Mutating a nanobody against the putative deoxyribonuclease YcfH

The target is the putative deoxyribonuclease YcfH from Verrucomicrobiota.

Target sequence: MNLIDTHTHLDSFVRRGELPAALQRAAAAGVGRMITIGTDTDDWTLYRDLARDHPGTVAYTVGLHPCSVGEDWAARVGQLEAFWGGVRPVALGETGLDRFHLPKDNPTEAERIIGWQKAAFAEQLALAKKLGCPLVVHSRGAFAECVAMIDAAGVEWSRVVFHCFTEGPAEMAELVQRGGYGSFTGVLTYKSAEAVRAAALAQGLDRLMIETDAPYLTPMPHRGKPNEPAYLRHTAEFAAGVFGVSLERLAEVTTANAQRFFAI

Starting nanobody, numbered sequentially rather than by an antibody scheme: DVQLVESGGGLVQPGGSLRLSCAASESISSKDDMAWYRQGPGEQRELVAVIADGVFADYADSVKGRFTISRDNAKNMVYLLMSNLRPEDTAVYYCNRNGWEPWGQGTQVTVSS

In silico complex, binder last:
């Protein structure tokens, strides 16, 4: 059995001196490969180095996360393209829009921040189109806006994944209709996440990808503890139940989907 | 760097209600598992309730239906509404983020007749 964690953030494991043990536990759980997702300049180089040092196990992306966007976003986004000249990222991301973290008590500042987010997202969309690479999208409180911006940019929708999909089946239908993808975290295992399970079913097993988003969003039964790539196994077991298939079949299909999408 | 300060504990009669509050010194990510734990005398901490993304909550069986966790990310606050309190709910209650250090000081809840 082989599983691929399509979205994790390994920087906290490195800083805590925990990465070798986390990778060993992941391997023991059947999680043989993972994609660590860049968010800002300092983790881009860290993740490139991890991919170099762990070939076949760790792949990486580069992108400017909407929550990392500040006034100097253009200078930081301008650094992204050079990464394709070395140990190559498997996608551009994490990029997109996040309205959840905007300052609700300061509308002027909120407008400035969302303006920077939109400009940075538009520039990264243009770069993804130029490079012809996969795109990993962050959307929080902004699903329709992200879809509209992607449509306007003219990127190939079959190269677009909305990570940590927590919208419902209607929103998933919008993605599937365009040829895009949603990937699913341990939220799939949560009792209250009926709409998320319905969205996974609406996408269908043949398009399903799974992720941890570690160290966040720990699946049942480990809620309240830090998440890690090894825990993808719990999400996979639960997903197999949701789709009415064996764990082995679930792992085969999701691994094939991830390999095809990220060209890994 | 994130400090968590619990408040709202106190002495209450069985069947009573309390609302615990947890103030974070800095912004909490929507993806953080914010949790309430409790520790009775001579016991280990146990998870009572956890919430992610403001909507995905889970509870220990012993408190399900009586306790409600909620969060207000704009105010960097997490709450635990406790109702129909029982003597066995007596404990120090701690707020925590993702199971990470540091833990707050806790707030004492005492349920006695």

All structures and binding effects here are computed predictions that would need confirming by experiment.

With A52G, the binder is expected to bind about as tightly as the starting design, which remains the baseline. In the binder's CDR2 loop, A52 only grazes target residues Y190, L217 and R223, and glycine just brushes R223. The missing methyl group apparently contributes little.

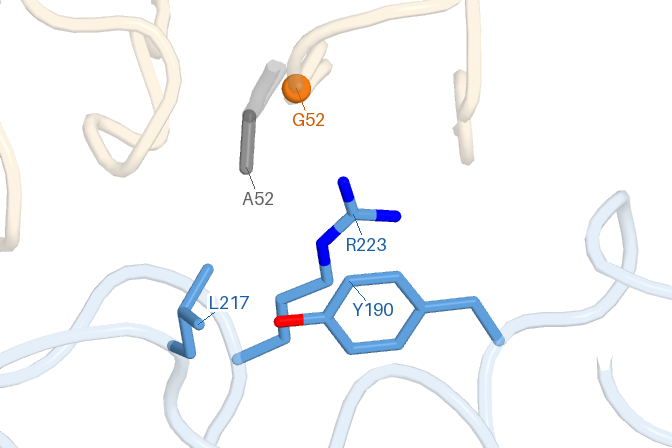
A52G, with the old side chain in gray, the new residue in orange, and target residues Y190, L217 and R223 in blue. In every panel, a dashed line is a polar contact in that particular model; the text goes by what most predictions agree on, which may be fewer bonds.

The predicted grip of the S29D/F56N variant loosens. Binder position 29 skims target H101 either way, but F56 lies against a largely hydrophobic patch on the target: T166, V187, Y190, A193 and V196. Asparagine gives that up for packing and a backbone hydrogen bond with target S192, and binder D53 loses its salt bridge to target R140. Losing the ring is the likelier cause, though the two mutations are not separated.

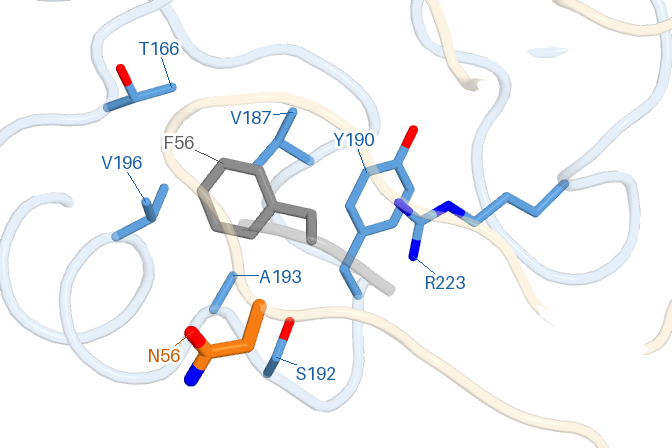
F56N beside target residues V187, Y190, S192 and A193.

With F56T installed, the nanobody is predicted to be a far inferior binder. Threonine keeps the backbone hydrogen bond to target R223 and adds another bond to it, but reaches only Y190 of the patch. This single mutation suggests that an extra hydrogen bond cannot replace broad aromatic packing here.

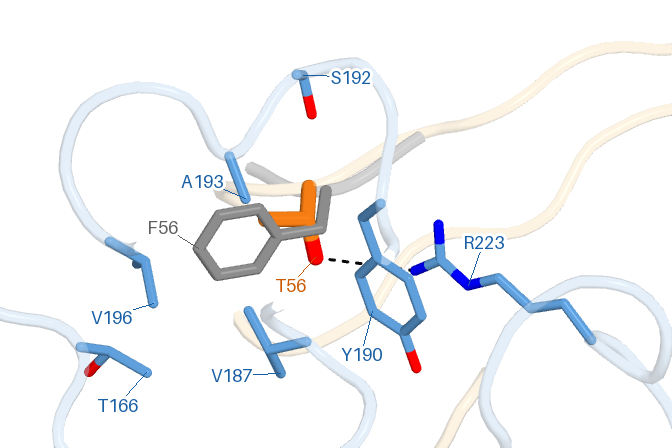
F56T with target residues T166, V187, Y190 and R223.

I28P/A57M is computed to roughly match the baseline and is not kept. Binder position 28 has no lasting contact with the target before or after, and position 57 only skirts target S192 and R223. Binder D58 switches its salt bridge from target R223 to K191, with no evident net effect.

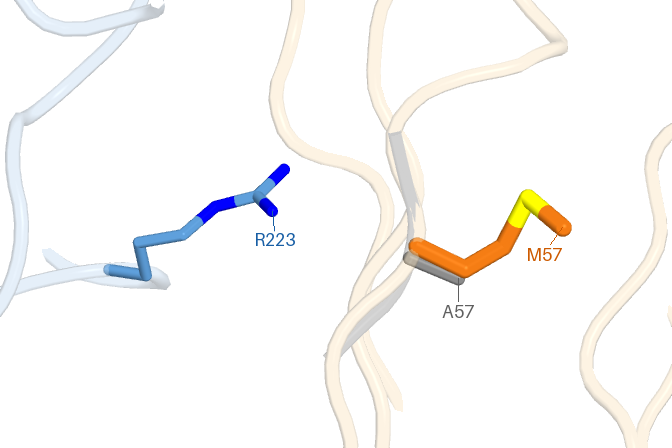
A57M near target R223.

With D58Q, the binder is expected to bind less tightly. Neutral glutamine rests against target M220 but gives up the aspartate's salt bridge to R223, while binder F56 slips off target T166 and V196. A negative charge seems useful at this CDR2 position, perhaps partly because it helps seat the nearby ring.

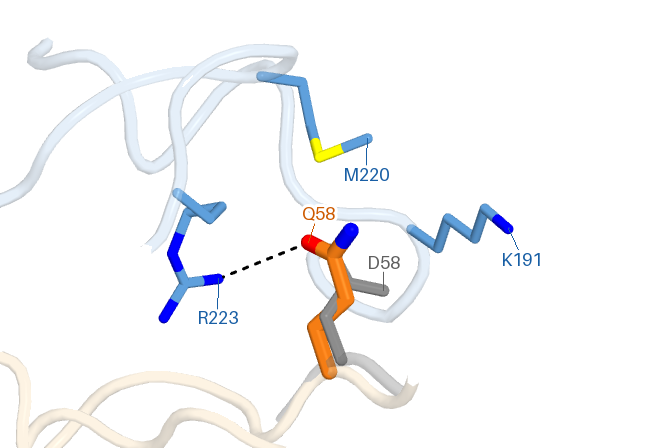
D58Q among target residues K191, M220 and R223.

The modelled grip of F56V/N98R loosens sharply. Valine removes the ring that covers the target's hydrophobic patch, and arginine puts a long, charged side chain in CDR3, where N98 lightly touches target G224, K225 and P226. This variant cannot be placed reliably on the target, so its contacts are unknown, and either mutation could be responsible.

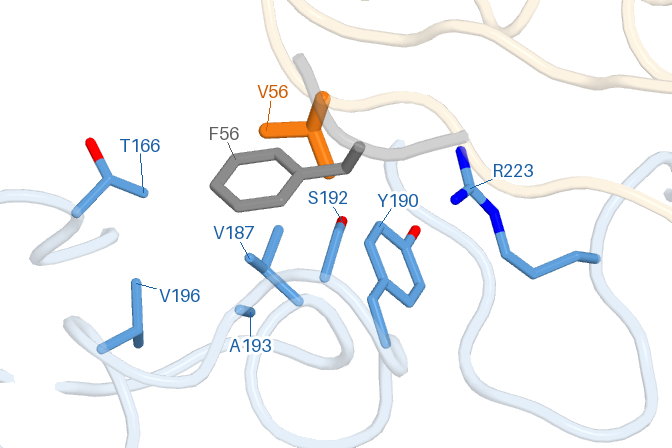
F56V with target residues V187, Y190, A193 and V196.

S30Q/A57T is predicted to give an essentially equivalent binder, leaving the baseline unchanged. In CDR1, Q30 still lies against target F100 and trades serine's hydrogen bond to R140 for packing and a backbone hydrogen bond with H101. Binder T57 stays peripheral. Binder D33 lets go of target R223 and G224 but bonds to the backbone of T218, so gains and losses may cancel.

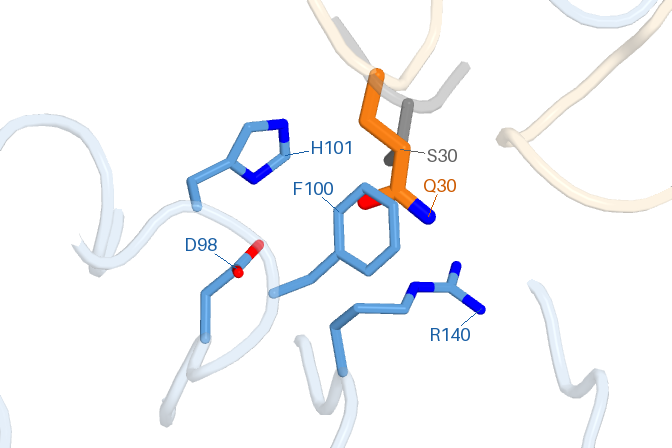
S30Q beside target residues F100, H101 and R140.

S29Y/F56W is expected to outperform the baseline as a binder, and takes its place. Binder Y29 packs against target Y216, where serine only skimmed H101. W56 keeps the same target partners as phenylalanine, and binder W100 gains contact with target R16. The larger indole may cover the hydrophobic patch more fully, but the benefit could equally come from the new tyrosine.

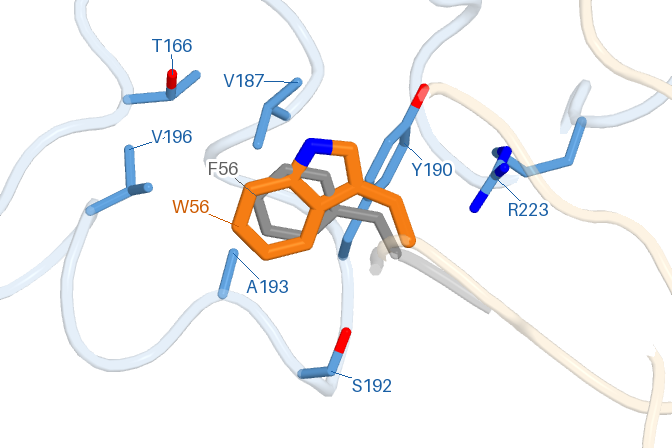
F56W against target residues T166, V187, Y190, A193 and V196.

With K31S added, the binder is expected to bind about as tightly, and the mutation is dropped. This CDR1 lysine forms a salt bridge with target D213 and leans on Y216 and L217. Serine loses the bridge but keeps both packing partners and adds a backbone-to-backbone hydrogen bond with L217. The positive charge therefore looks dispensable.

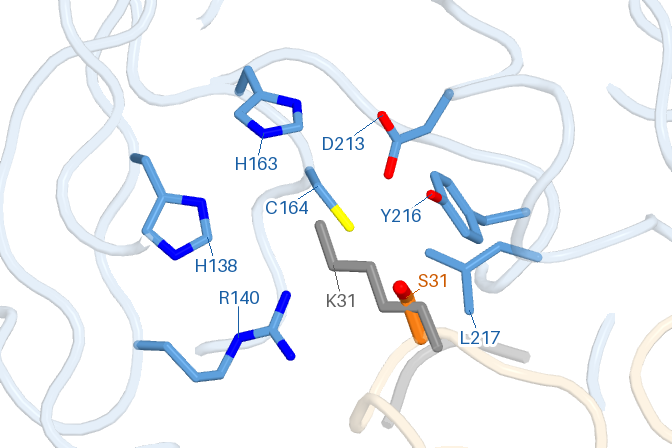
K31S near target residues D213, Y216 and L217.

The predicted grip of the K31I variant tightens, making it the baseline. Isoleucine also gives up target D213 while staying against Y216 and L217. Since serine merely breaks even, the gain probably reflects how a branched, nonpolar side chain suits those two residues, more than the removal of charge. Contacts shift elsewhere too: binder D33 leaves target R223 and G224 to hydrogen-bond with the backbone of L217, and binder L47, in the framework, settles against target G224.

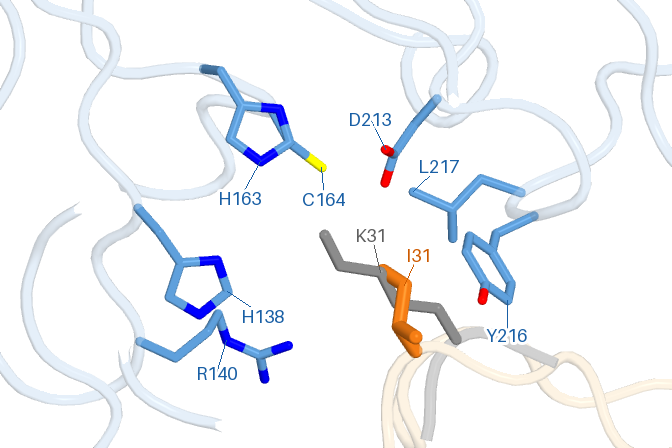
K31I near target residues D213, Y216 and L217.

With D32S installed, the nanobody is modelled as a comparable binder, so D32 stays. Serine makes fuller contact with target Y216 than aspartate does, but binder S30 loses the hydrogen bond it now makes to target H101. The exchange appears roughly even.

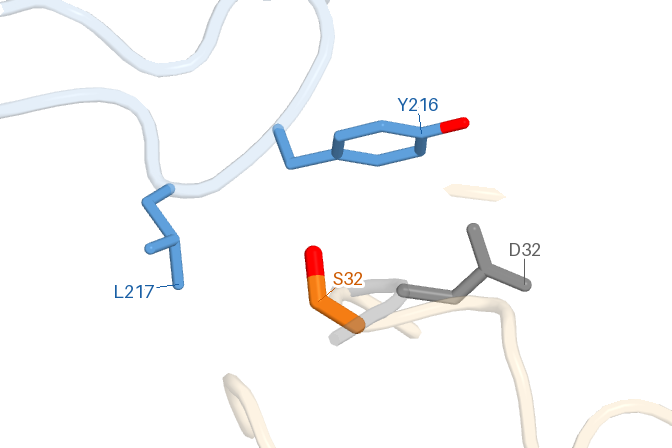
D32S beside target residues Y216 and L217.

S30P/A57S is computed to bind on a par with the baseline and is not carried forward. Proline keeps the packing against target H101 but lacks serine's hydroxyl and loses the hydrogen bond. Binder position 57 still only grazes target R223. Neither side chain seems to bear much load.

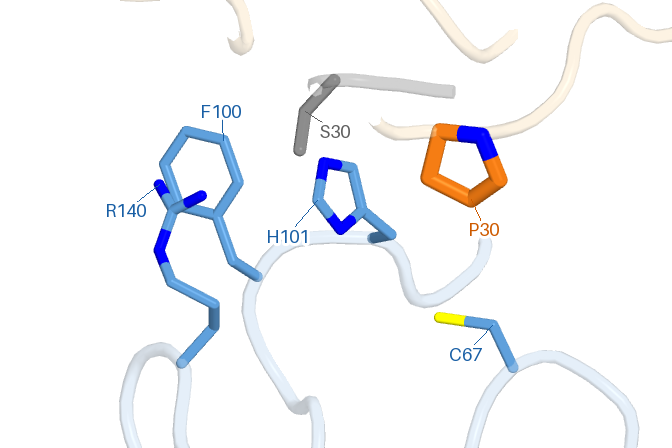
S30P with target residues F100, H101 and R140.

With A52E/D53W, the binder is expected to bind more tightly, and both CDR2 mutations join the baseline. Alanine at this point packs only against target Y190. The longer glutamate keeps that contact, hydrogen-bonds to Y190, reaches L217 and forms a salt bridge with R223. W53 gives up the aspartate's salt bridge to target R140 and instead spreads across R140, C164, T166 and L217.

Meanwhile, binder D32 takes over the pairing with target R140 and hydrogen-bonds to H101, although a few packing contacts fade, including that of binder I31 with target Y216. A plausible reading is that the binder covers more surface while still offering an acid to each arginine. Neither mutation is tested alone, so the credit belongs to the pair.

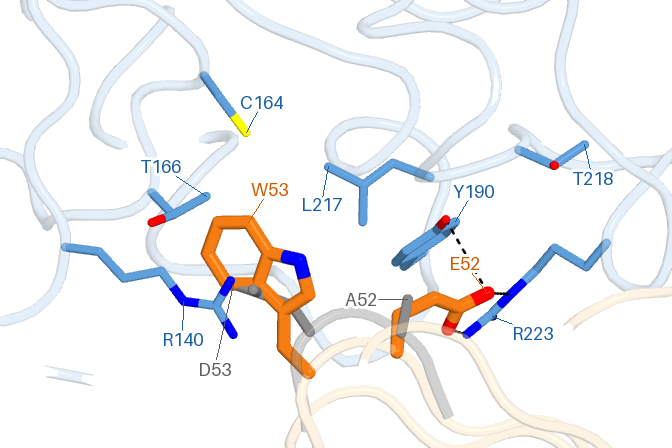
A52E/D53W among target residues R140, C164, T166, Y190, L217 and R223.

The predicted grip of D33L/N98S loosens greatly. In the baseline, binder D33 hydrogen-bonds to the backbone of target L217, and binder N98 now bonds to target T218 and the backbone of G224 and K225. Leucine's side chain cannot form such bonds, and the shorter serine only brushes the target loop. Binder W56 also loses its backbone hydrogen bond to target R223. Dismantling this polar network probably explains the drop.

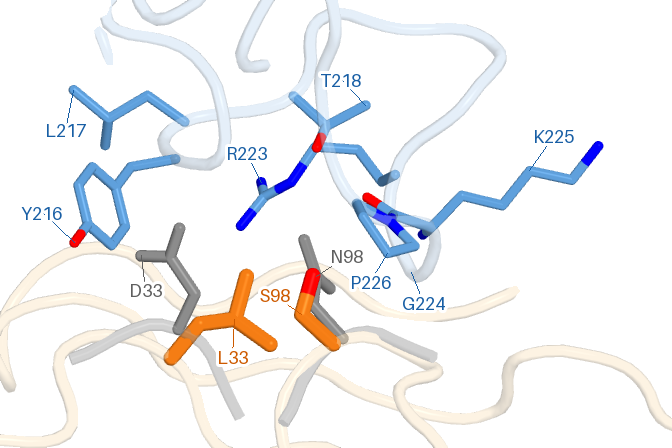
D33L/N98S along target residues L217, T218, G224 and K225.

With D33I/N98Q installed, the nanobody is predicted to be a much poorer binder. Glutamine preserves the bonds to target T218 and K225, though not the one to G224. Isoleucine touches target L217 without bonding to its backbone, and binder W56 again loses its bond to target R223. Because much of position 98's role survives, suspicion falls on the hydrophobic residue at 33, although no variant isolates it.

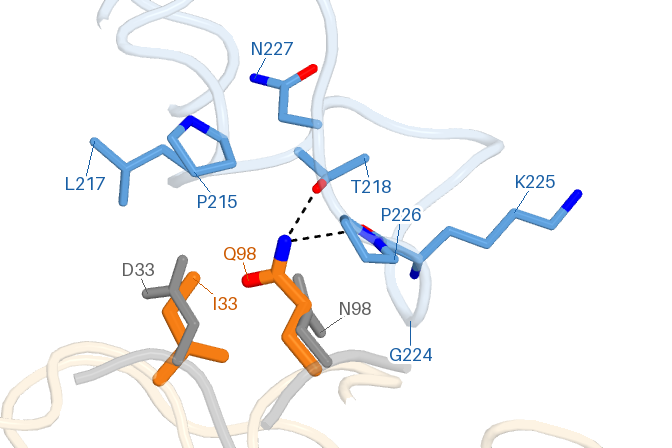
D33I/N98Q along target residues L217, T218, G224 and K225.

Against R97K, the baseline is expected to remain the better binder. Neither arginine nor lysine at this CDR3 position holds a lasting contact with the target, and the only change is new packing between binder Y29 and target P103. The contacts do not explain this result.

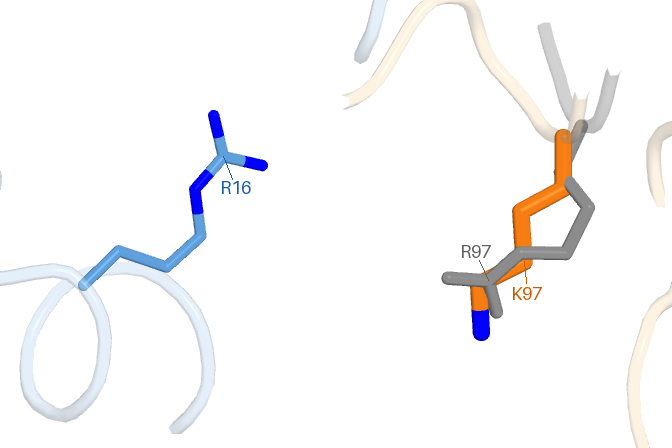
R97K with target R16.

With D32G/W100N, the binder is expected to bind far less tightly. Glycine removes the salt bridge to target R140 and the hydrogen bond to H101. In CDR3, W100 lies against target R16, P215 and P226, surfaces well suited to a flat ring, whereas asparagine scarcely reaches P226. Binder W53 also loses target T166. Two likely anchors disappear together, so their shares of the loss are unknown.

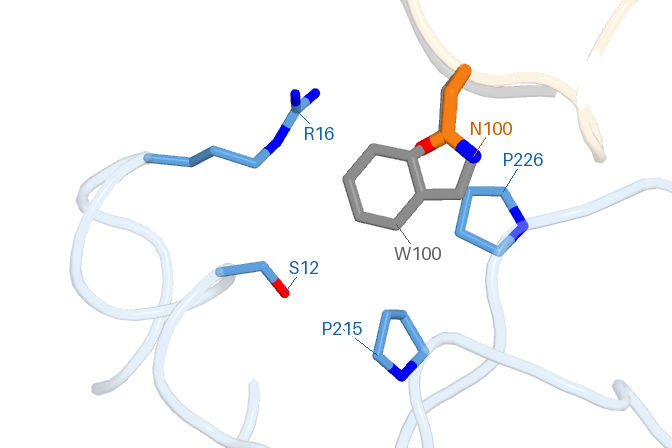
W100N beside target residues R16, P215 and P226.

The best design overall carries S29Y/K31I/A52E/D53W/F56W. It is predicted to bind far better than the starting nanobody, and its interface is modelled with confidence.

Final sequence: DVQLVESGGGLVQPGGSLRLSCAASESIYSIDDMAWYRQGPGEQRELVAVIEWGVWADYADSVKGRFTISRDNAKNMVYLLMSNLRPEDTAVYYCNRNGWEPWGQGTQVTVSS

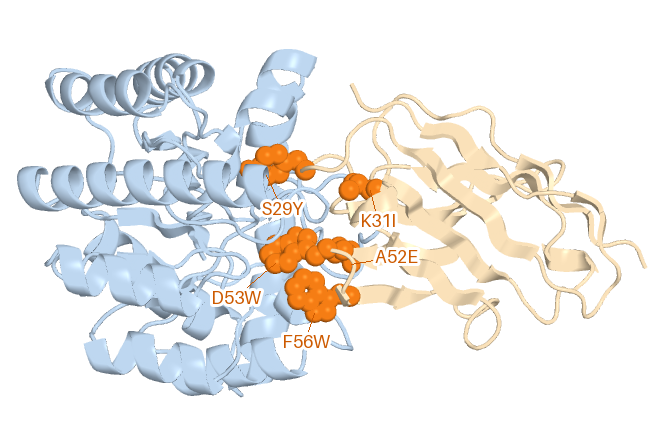
The final complex, with the target in pale blue, the binder in pale orange and the side chains that differ from the start as orange spheres.

For this target, the predictions favor large aromatic side chains at three binder positions: 56 on the patch formed by target T166, V187, Y190 and A193; 53 across R140, C164, T166 and L217; and 100 against R16, P215 and P226. Tryptophan fills all three in the best design. They also favor nonpolar isoleucine at binder position 31 and possibly tyrosine at 29, although neither is among the main contacts of the final complex.

Around those rings, the predictions favor acids facing the target's arginines, with binder D32 at R140 and binder E52 and D58 at R223. The target loop running from L217 to K225 appears to want hydrogen-bonding partners, supplied by binder D33, Y37 and N98, with binder L47 and V50 packing alongside.

Binder positions 28, 30 and 57 look tolerant of the mutations tried. The changes to avoid, on these predictions, are a small residue at 56, a neutral one at 58 and lysine at 97, along with paired mutations that make 33 hydrophobic while altering N98, or that strip away both the acid at 32 and the ring at 100.